Substitutions in a nanobody modelled against an Alkalimonas SEC-C motif-containing protein

Target sequence: MHCYCGSGLSYSHCCQPYHSGLRQAETCEQLMRSRYSAFCLKELPYLQLSCVAELQVEQSPEQMRDFVSQVHFVRLQLLPLPHVVFSNDEGYVHFQVWYLLGNQLHSFSELSHFVRQQDRWLYSSGDVREHAAQKVGRNDPCPCGSGRKFKACQPHVASGHAAA

Starting nanobody (VHH) sequence: QVQLQESGGGLVQAGGSLRLSCAASGITSPIIFMAWYRQTPGKQRERIAIIRLSGSTDYVDSVKGRFTISRDDAKNTMYLQMNSLIPEDTAVYYCNLGEMILLGTRQFWGRGTQVTVSS

A model of the two together, with the target as the first chain:
């Protein structure tokens, strides 16, 4: 099974070692990709433990469950970083994500800030920019970039979002 | 910075109706949910209605059929239509909003508006 983060690797050779606790992310990008795949797989403990303590306190477990259940992310794309100052203990990742609500394709980009604490990278915050929604036809190319038609793309068909 | 401002509270006789509004400003990310909570003296704050990113809604049993949550995305405003009010609905009502950041959620709260239902 290919990893949801879009690395091209299998889940077992990409994000699963982070979700299982066998490995710690060594870069901001590894942490970002592992958190994205955790949203796709609903790995709630990983999401809670991989952010700074302030966010752990602010996030309601109920609202996190509602969030991951509502949104069907279909694509992650890294974007060029703007000029930012960072250190061995701070980092940034710039990315765009796409998600489906019925046949409406939504997206936003985020410039995410990460901090290193006790040799662990943790998600700290993000500056988000929302983009206009677009309608996706059943015979259109799937927005996930698979090359399949939307109606035939297994992650969306299996989830029921495209059929609804 | 997201800020929430409730309005529409006040004094109403039992059997009456009120419409609460929650105006949100400073939103830069998608809203995953908006919710109404209420709190009576001596009790914990209780979520009574939620409207989600999908448009789906849920209510606690004590308000089902009497209260309706809705939102106007163009105005970034959420509403709570409260009908058939009873004295037990007397409480401070709070607006709550969850803003999507991909790698987490960020919550914001209004200051609350008093609703008093006289018998």
């Amino acid at each position: 099974m290919h990893c949801y983060c879009g690395s091209g690797l299998s889940y077992s050779h990409c994000c699963q070692p982070y979700h299982s606790g066998l490995r710690q992310a060594e870069t901001c990008e590894q942490l970002m990709r592992s958190r994205y795949s955790a949203f796709c797989l609903k790995e709630l403990p990983y999401l809670q433990l991989s952010c700074v303590a302030e966010l752990q306190v602010e996030q309601s477990p109920e609202q996190m469950r509602d969030f991951v259940s509502q949104v069907h992310f279909v694509r992650l794309q890294l974007l060029p970083l703007p000029h930012v100052v960072f250190s061995n203990d701070e980092g940034y990742v710039h990315f765009q994500v796409w998600y489906l609500l019925g046949n409406q394709l939504h997206s936003f980009s985020e410039l995410s800030h990460f901090v290193r604490q006790q040799d662990r990278w943790l998600y700290s915050s993000g500056d988000v920019r929302e983009h206009a929604a677009q309608k996706v036809g059943r015979n259109d190319p799937c927005p996930c970039g698979s090359g399949r038609k939307f109606k035939a793309c297994q992650p969306h068909v299996a989830s029921g979002h495209a059929a609804a | 910075q997201v800020q929430l401002q409730e309005s529409g509270g006040g004094l109403v006789q039992a059997g009456g109706s009120l419409r609460l509004s929650c105006a949100a400003s400073g939103i830069t990310s998608p809203i995953i949910f908006m919710a109404w909570y209420r709190q009576t003296p001596g009790k914990q704050r209780e979520r009574i209605a939620i409207i989600r990113l999908s448009g789906s809604t849920d209510y606690v049993d004590s308000v089902k059929g009497r209260f309706t949550i809705s939102r106007d995305d163009a105005k970034n405003t959420m509403y709570l239509q409260m009908n058939s009010l009873i004295p037990e609905d007397t409480a401070v009502y709070y607006c709550n909003l969850g803003e999507m950041i991909l790698l987490g959620t960020r919550q914001f709260w209004g200051r609350g508006t008093q609703v008093t239902v006289s018998s």

The site spans target helices bearing Tyr36, Phe39, Gln63, Asp66 and Phe67, and strands bearing Phe95, Tyr99, Phe108, Glu110 and Tyr123. It mixes aromatic surface with polar and acidic groups. All structures and binding effects described here are computed, and none is measured.

Numbering is sequential along each chain, with no antibody scheme applied. Each step alters the nanobody and is compared with the incumbent, the best design so far.

1. The CDR3 substitution p.Ile101Trp ranks about level with the starting design. Isoleucine packs against target Tyr123, and the larger indole extends to Leu55 and Ser125 as well. Binder Arg106 also gains a salt bridge to target Glu58. The added contacts bring no clear predicted benefit, and Ile101 stays.

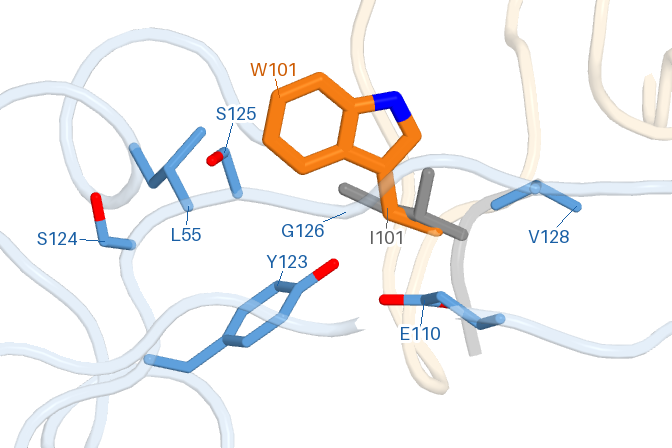
The p.Ile101Trp site, with the old side chain in gray, the new one in orange and target residues, including Leu55, Tyr123 and Ser125, in blue. Throughout, dashed lines are the polar contacts of just the one model drawn; the text counts only contacts that most of the models share.

2. Also in CDR3, p.Thr105His leaves the ranking essentially unchanged. Threonine packs on target Phe67 and makes a backbone hydrogen bond to Gln59. Histidine instead lies against Gln59, Gln63 and Met64, apparently an even trade. Thr105 is retained.

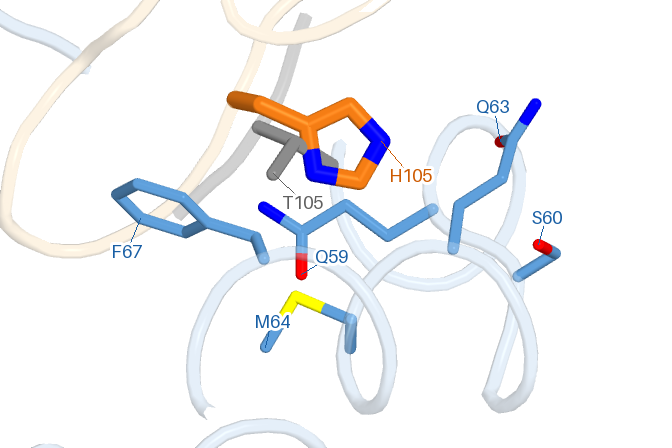
The p.Thr105His substitution with target Gln59, Gln63, Met64 and Phe67.

3. The CDR3 substitution p.Leu103Ser ranks worse and is dropped. Leucine rests against target Arg35 and Phe39, whereas the serine variant cannot be placed reliably on the target. A small, polar side chain probably removes a hydrophobic anchor.

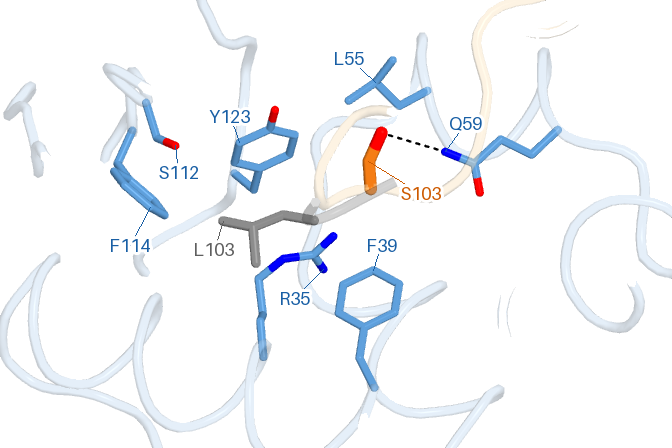
The p.Leu103Ser substitution with target Arg35 and Phe39.

4. In CDR1, p.Pro30Ile is computed to be favorable and becomes the incumbent. Isoleucine keeps proline's contacts with target Phe108 and Glu130 and adds Tyr99, suggesting that a branched hydrocarbon covers this aromatic surface better. The wider interface shifts too: binder Ile50 and Arg52 engage target Gln63, while Arg52 and Leu53 lose contacts with target Gln70. The gain may therefore not be purely local.

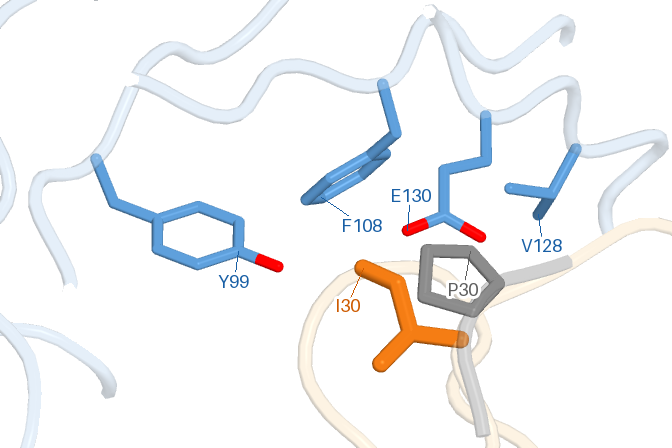
The p.Pro30Ile substitution with target Tyr99, Phe108 and Glu130.

5. Repeated on the new incumbent, p.Ile101Trp ranks worse. Isoleucine now touches target Leu55, Tyr123 and Val128, and tryptophan keeps only Leu55 and Tyr123. Binder Ile30 also loses target Tyr99, so the bulky ring may disturb the recently formed fit. The incumbent stands.

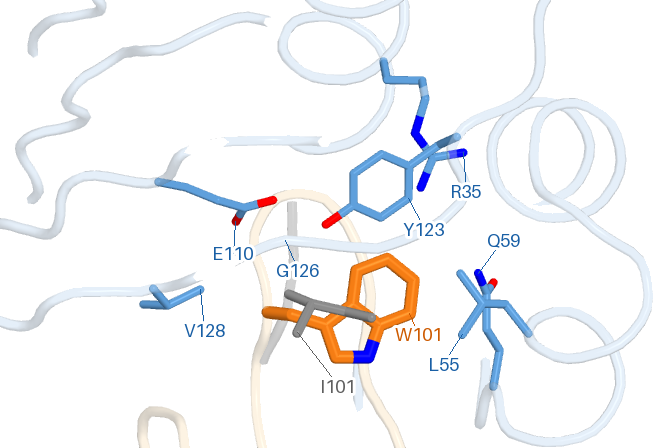
The p.Ile101Trp substitution with target Leu55, Tyr123 and Val128.

6. The CDR3 substitution p.Met100Phe is computed to be unfavorable. Methionine sits among target Phe39, Phe67 and Phe108, and phenylalanine adds Met64 and Phe73. However, binder Ile30 loses target Tyr99, and binder Arg52 loses its hydrogen bond to target Gln63. In this background, accommodating the rigid ring may cost more than it returns. Met100 stays.

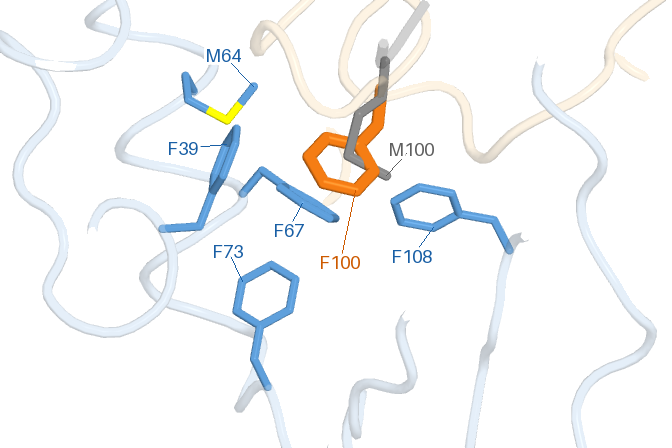
The p.Met100Phe substitution with target Phe39, Met64, Phe67, Phe73 and Phe108.

7. With p.Leu103Phe, the design ranks better and takes over as incumbent. Leucine contacts target Tyr36, Phe39 and Phe108. Phenylalanine retains Tyr36 and Phe39 and, in place of Phe108, reaches Arg35, Phe95 and Val97. The ring seems to fill the hydrophobic space between helix and strands more fully, outweighing a lost backbone hydrogen bond between binder Leu102 and target Tyr123.

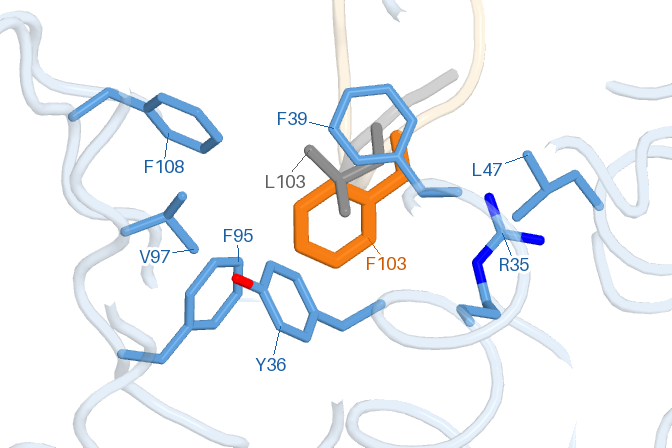
The p.Leu103Phe substitution with target Tyr36, Phe39, Phe95 and Val97.

8. Together, p.Ile32Val, p.Ile101Trp, p.Phe103Leu and p.Thr105Val rank worse and are discarded. In CDR1, the shorter Val32 keeps target Phe67 but loses Gln63 and Met64. Binder Leu103 gives up target Arg35, Phe95 and Val97, Trp101 trades Ser125 and Gly126 for Leu55, and Val105 adds Met64. Undoing step 7 plausibly contributes, but the individual effects cannot be separated.

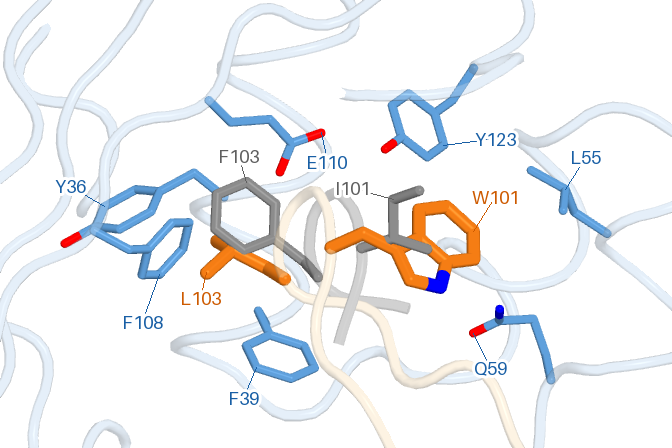
The p.Phe103Leu and p.Ile101Trp substitutions with target Tyr36, Phe39, Leu55, Phe108 and Tyr123.

9. The CDR3 substitution p.Leu102Ser ranks better and is carried forward. Serine preserves the backbone hydrogen bonds to target Arg35 and Glu110 and the packing on Tyr123, but sheds leucine's packing on Arg35, Phe95 and Phe114. Binder Phe103 gains target Leu47, and binder Thr28 gains a hydrogen bond to the target Val128 backbone. A small hydroxyl side chain may suit these polar neighbors and let the loop settle.

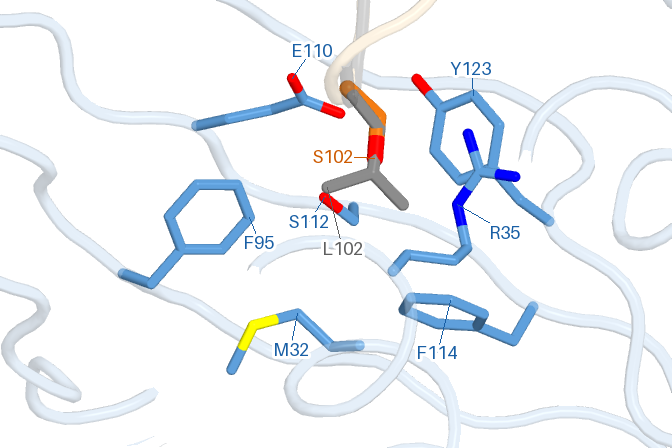
The p.Leu102Ser substitution with target Arg35, Phe95, Glu110, Phe114 and Tyr123.

10. In CDR1, p.Thr28Ser makes no appreciable difference to the ranking. Serine keeps the main-chain hydrogen bond with target Glu130 but loses threonine's bond to the Val128 backbone, which thus appears dispensable. Thr28 remains.

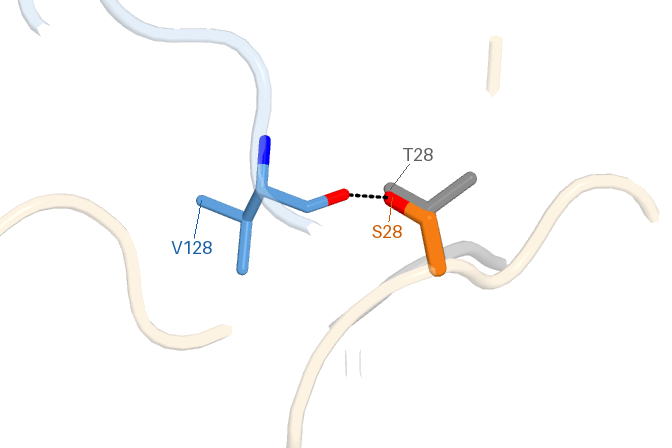
The p.Thr28Ser substitution with target Val128.

11. The CDR2 substitution p.Arg52Leu is computed to be roughly neutral and is not adopted. Arginine hydrogen-bonds to target Gln63 and lies against Asp66, while leucine packs on both. Nonpolar contact apparently compensates for the lost bond, even beside an acidic residue.

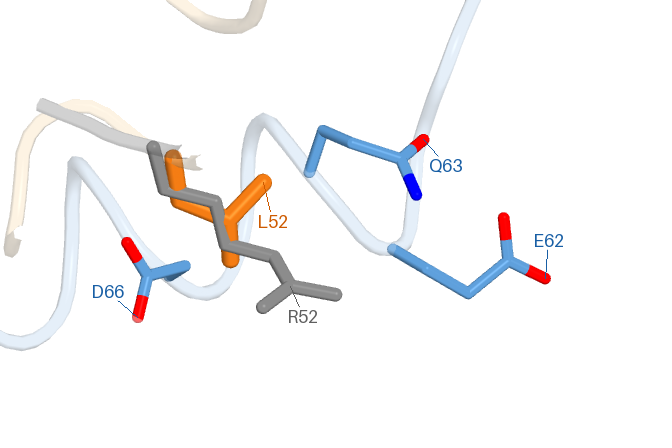
The p.Arg52Leu substitution with target Glu62, Gln63 and Asp66.

12. Combining p.Thr28Glu, p.Arg52Leu, p.Met100Phe and p.Ile101Trp gives a design that ranks better and becomes the incumbent. Binder Phe100 adds target Phe67 and Tyr99 to methionine's Phe39 and Phe108. Trp101 moves from the target Tyr123 region to Val128 and Glu130. Glu28 replaces threonine's hydrogen bonds with packing on target Glu130, and Leu52 again rests on Gln63 and Asp66. Binder Ile30 also gains target Leu101 and His106.

The substitutions at 52, 100 and 101 are neutral or unfavorable alone in earlier backgrounds, so the gain probably depends on context. This step cannot credit any one of them.

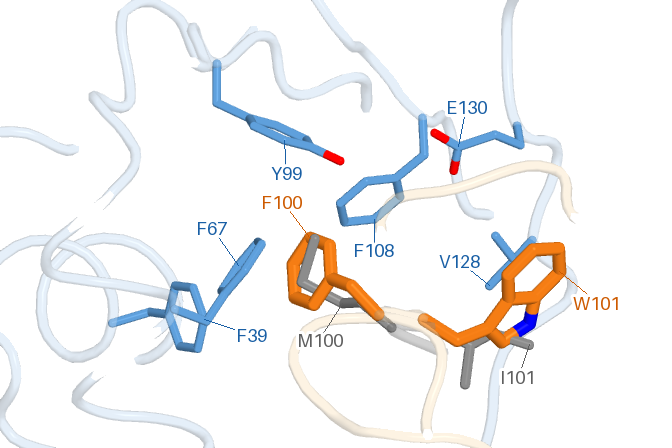
The p.Met100Phe and p.Ile101Trp substitutions with target Phe39, Phe67, Tyr99, Phe108, Val128 and Glu130, the old binder being laid onto the new pose.

13. The substitution p.Phe100Gly ranks far worse and is rejected. Phenylalanine lies among target Phe39, Phe67, Tyr99 and Phe108, and the glycine variant yields no dependable binding geometry. Glycine presumably empties this aromatic pocket and loosens CDR3. The result argues for a substantial side chain here, without showing that phenylalanine beats methionine.

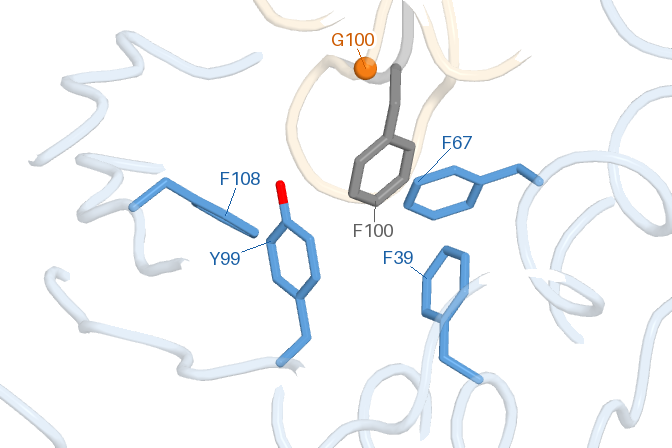
The p.Phe100Gly substitution with target Phe39, Phe67, Tyr99 and Phe108.

14. The reversion p.Leu52Arg is computed to be unfavorable, so Leu52 stays. Binder Arg52 and framework Arg47 both form salt bridges with target Glu62, but binder Asp58 comes close to that same negative charge. Packing on target Gln63 is lost at binder positions 32, 50 and 52. These costs seem to outweigh the salt bridges. Leucine is thus preferred in this background, although the residues are about equal in step 11.

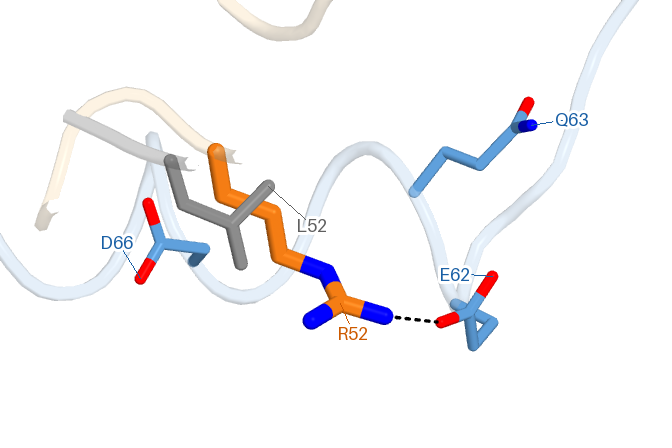
The p.Leu52Arg substitution with target Glu62, Gln63 and Asp66.

15. The set p.Phe33Ile, p.Ser102Asn, p.Phe103Tyr and p.Gly104Leu ranks far worse and is not kept. In the incumbent, binder Phe33 packs on target Gln63, Ser102 hydrogen-bonds to Glu110 and Tyr123, Phe103 occupies its hydrophobic pocket, and Gly104 only grazes Met64. The variant has no trustworthy pose to compare. Extra bulk at consecutive CDR3 positions or a buried tyrosine hydroxyl could be responsible, but neither is isolated.

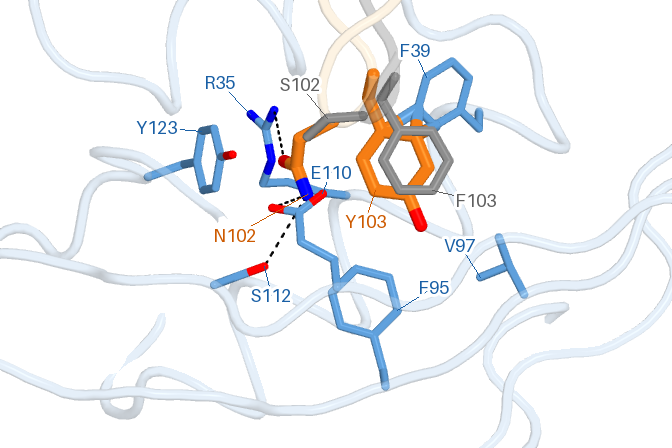
The p.Phe103Tyr and p.Ser102Asn substitutions with target Phe39, Phe95, Val97, Glu110 and Tyr123.

The best design overall is that of step 12, which ranks far better than the start and has a confidently predicted interface. It carries p.Thr28Glu, p.Pro30Ile, p.Arg52Leu, p.Met100Phe, p.Ile101Trp, p.Leu102Ser and p.Leu103Phe.

Final sequence: QVQLQESGGGLVQAGGSLRLSCAASGIESIIIFMAWYRQTPGKQRERIAIILLSGSTDYVDSVKGRFTISRDDAKNTMYLQMNSLIPEDTAVYYCNLGEFWSFGTRQFWGRGTQVTVSS

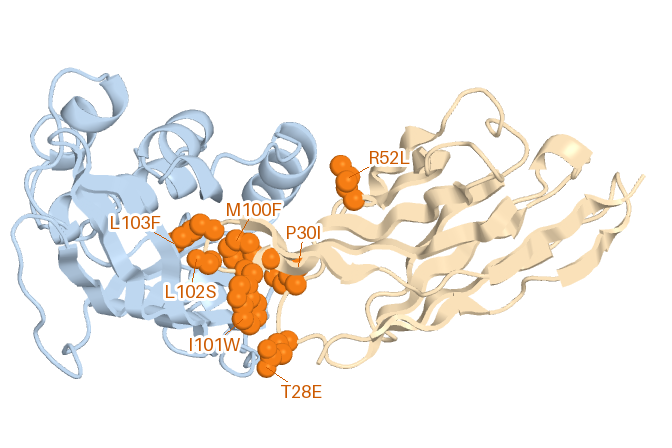
The whole final complex, with the target in pale blue, the binder in pale orange and side chains that differ from the start as orange spheres.

Against this target, the predictions favor hydrophobic anchors in CDR3. Binder position 103 does best with phenylalanine against target Tyr36, Phe39, Phe95 and Val97. Position 100 needs a large nonpolar side chain among target Phe39, Phe67 and Phe108, with the choice of methionine or phenylalanine depending on context. Position 102 prefers serine to leucine beside target Glu110 and Tyr123.

Outside CDR3, the models favor isoleucine at binder position 30, against target Tyr99, and in the final background leucine at 52, which joins binder Ile32, Phe33 and Ile50 around target Gln63. Glu28 and Trp101 are supported only as part of a combination.

The predictions argue against stripping the anchors at 100 or 103 and against changing binder residues 33 and 102–104 together as in step 15. They also caution against adding bulk or salt bridges at the expense of neighboring packing.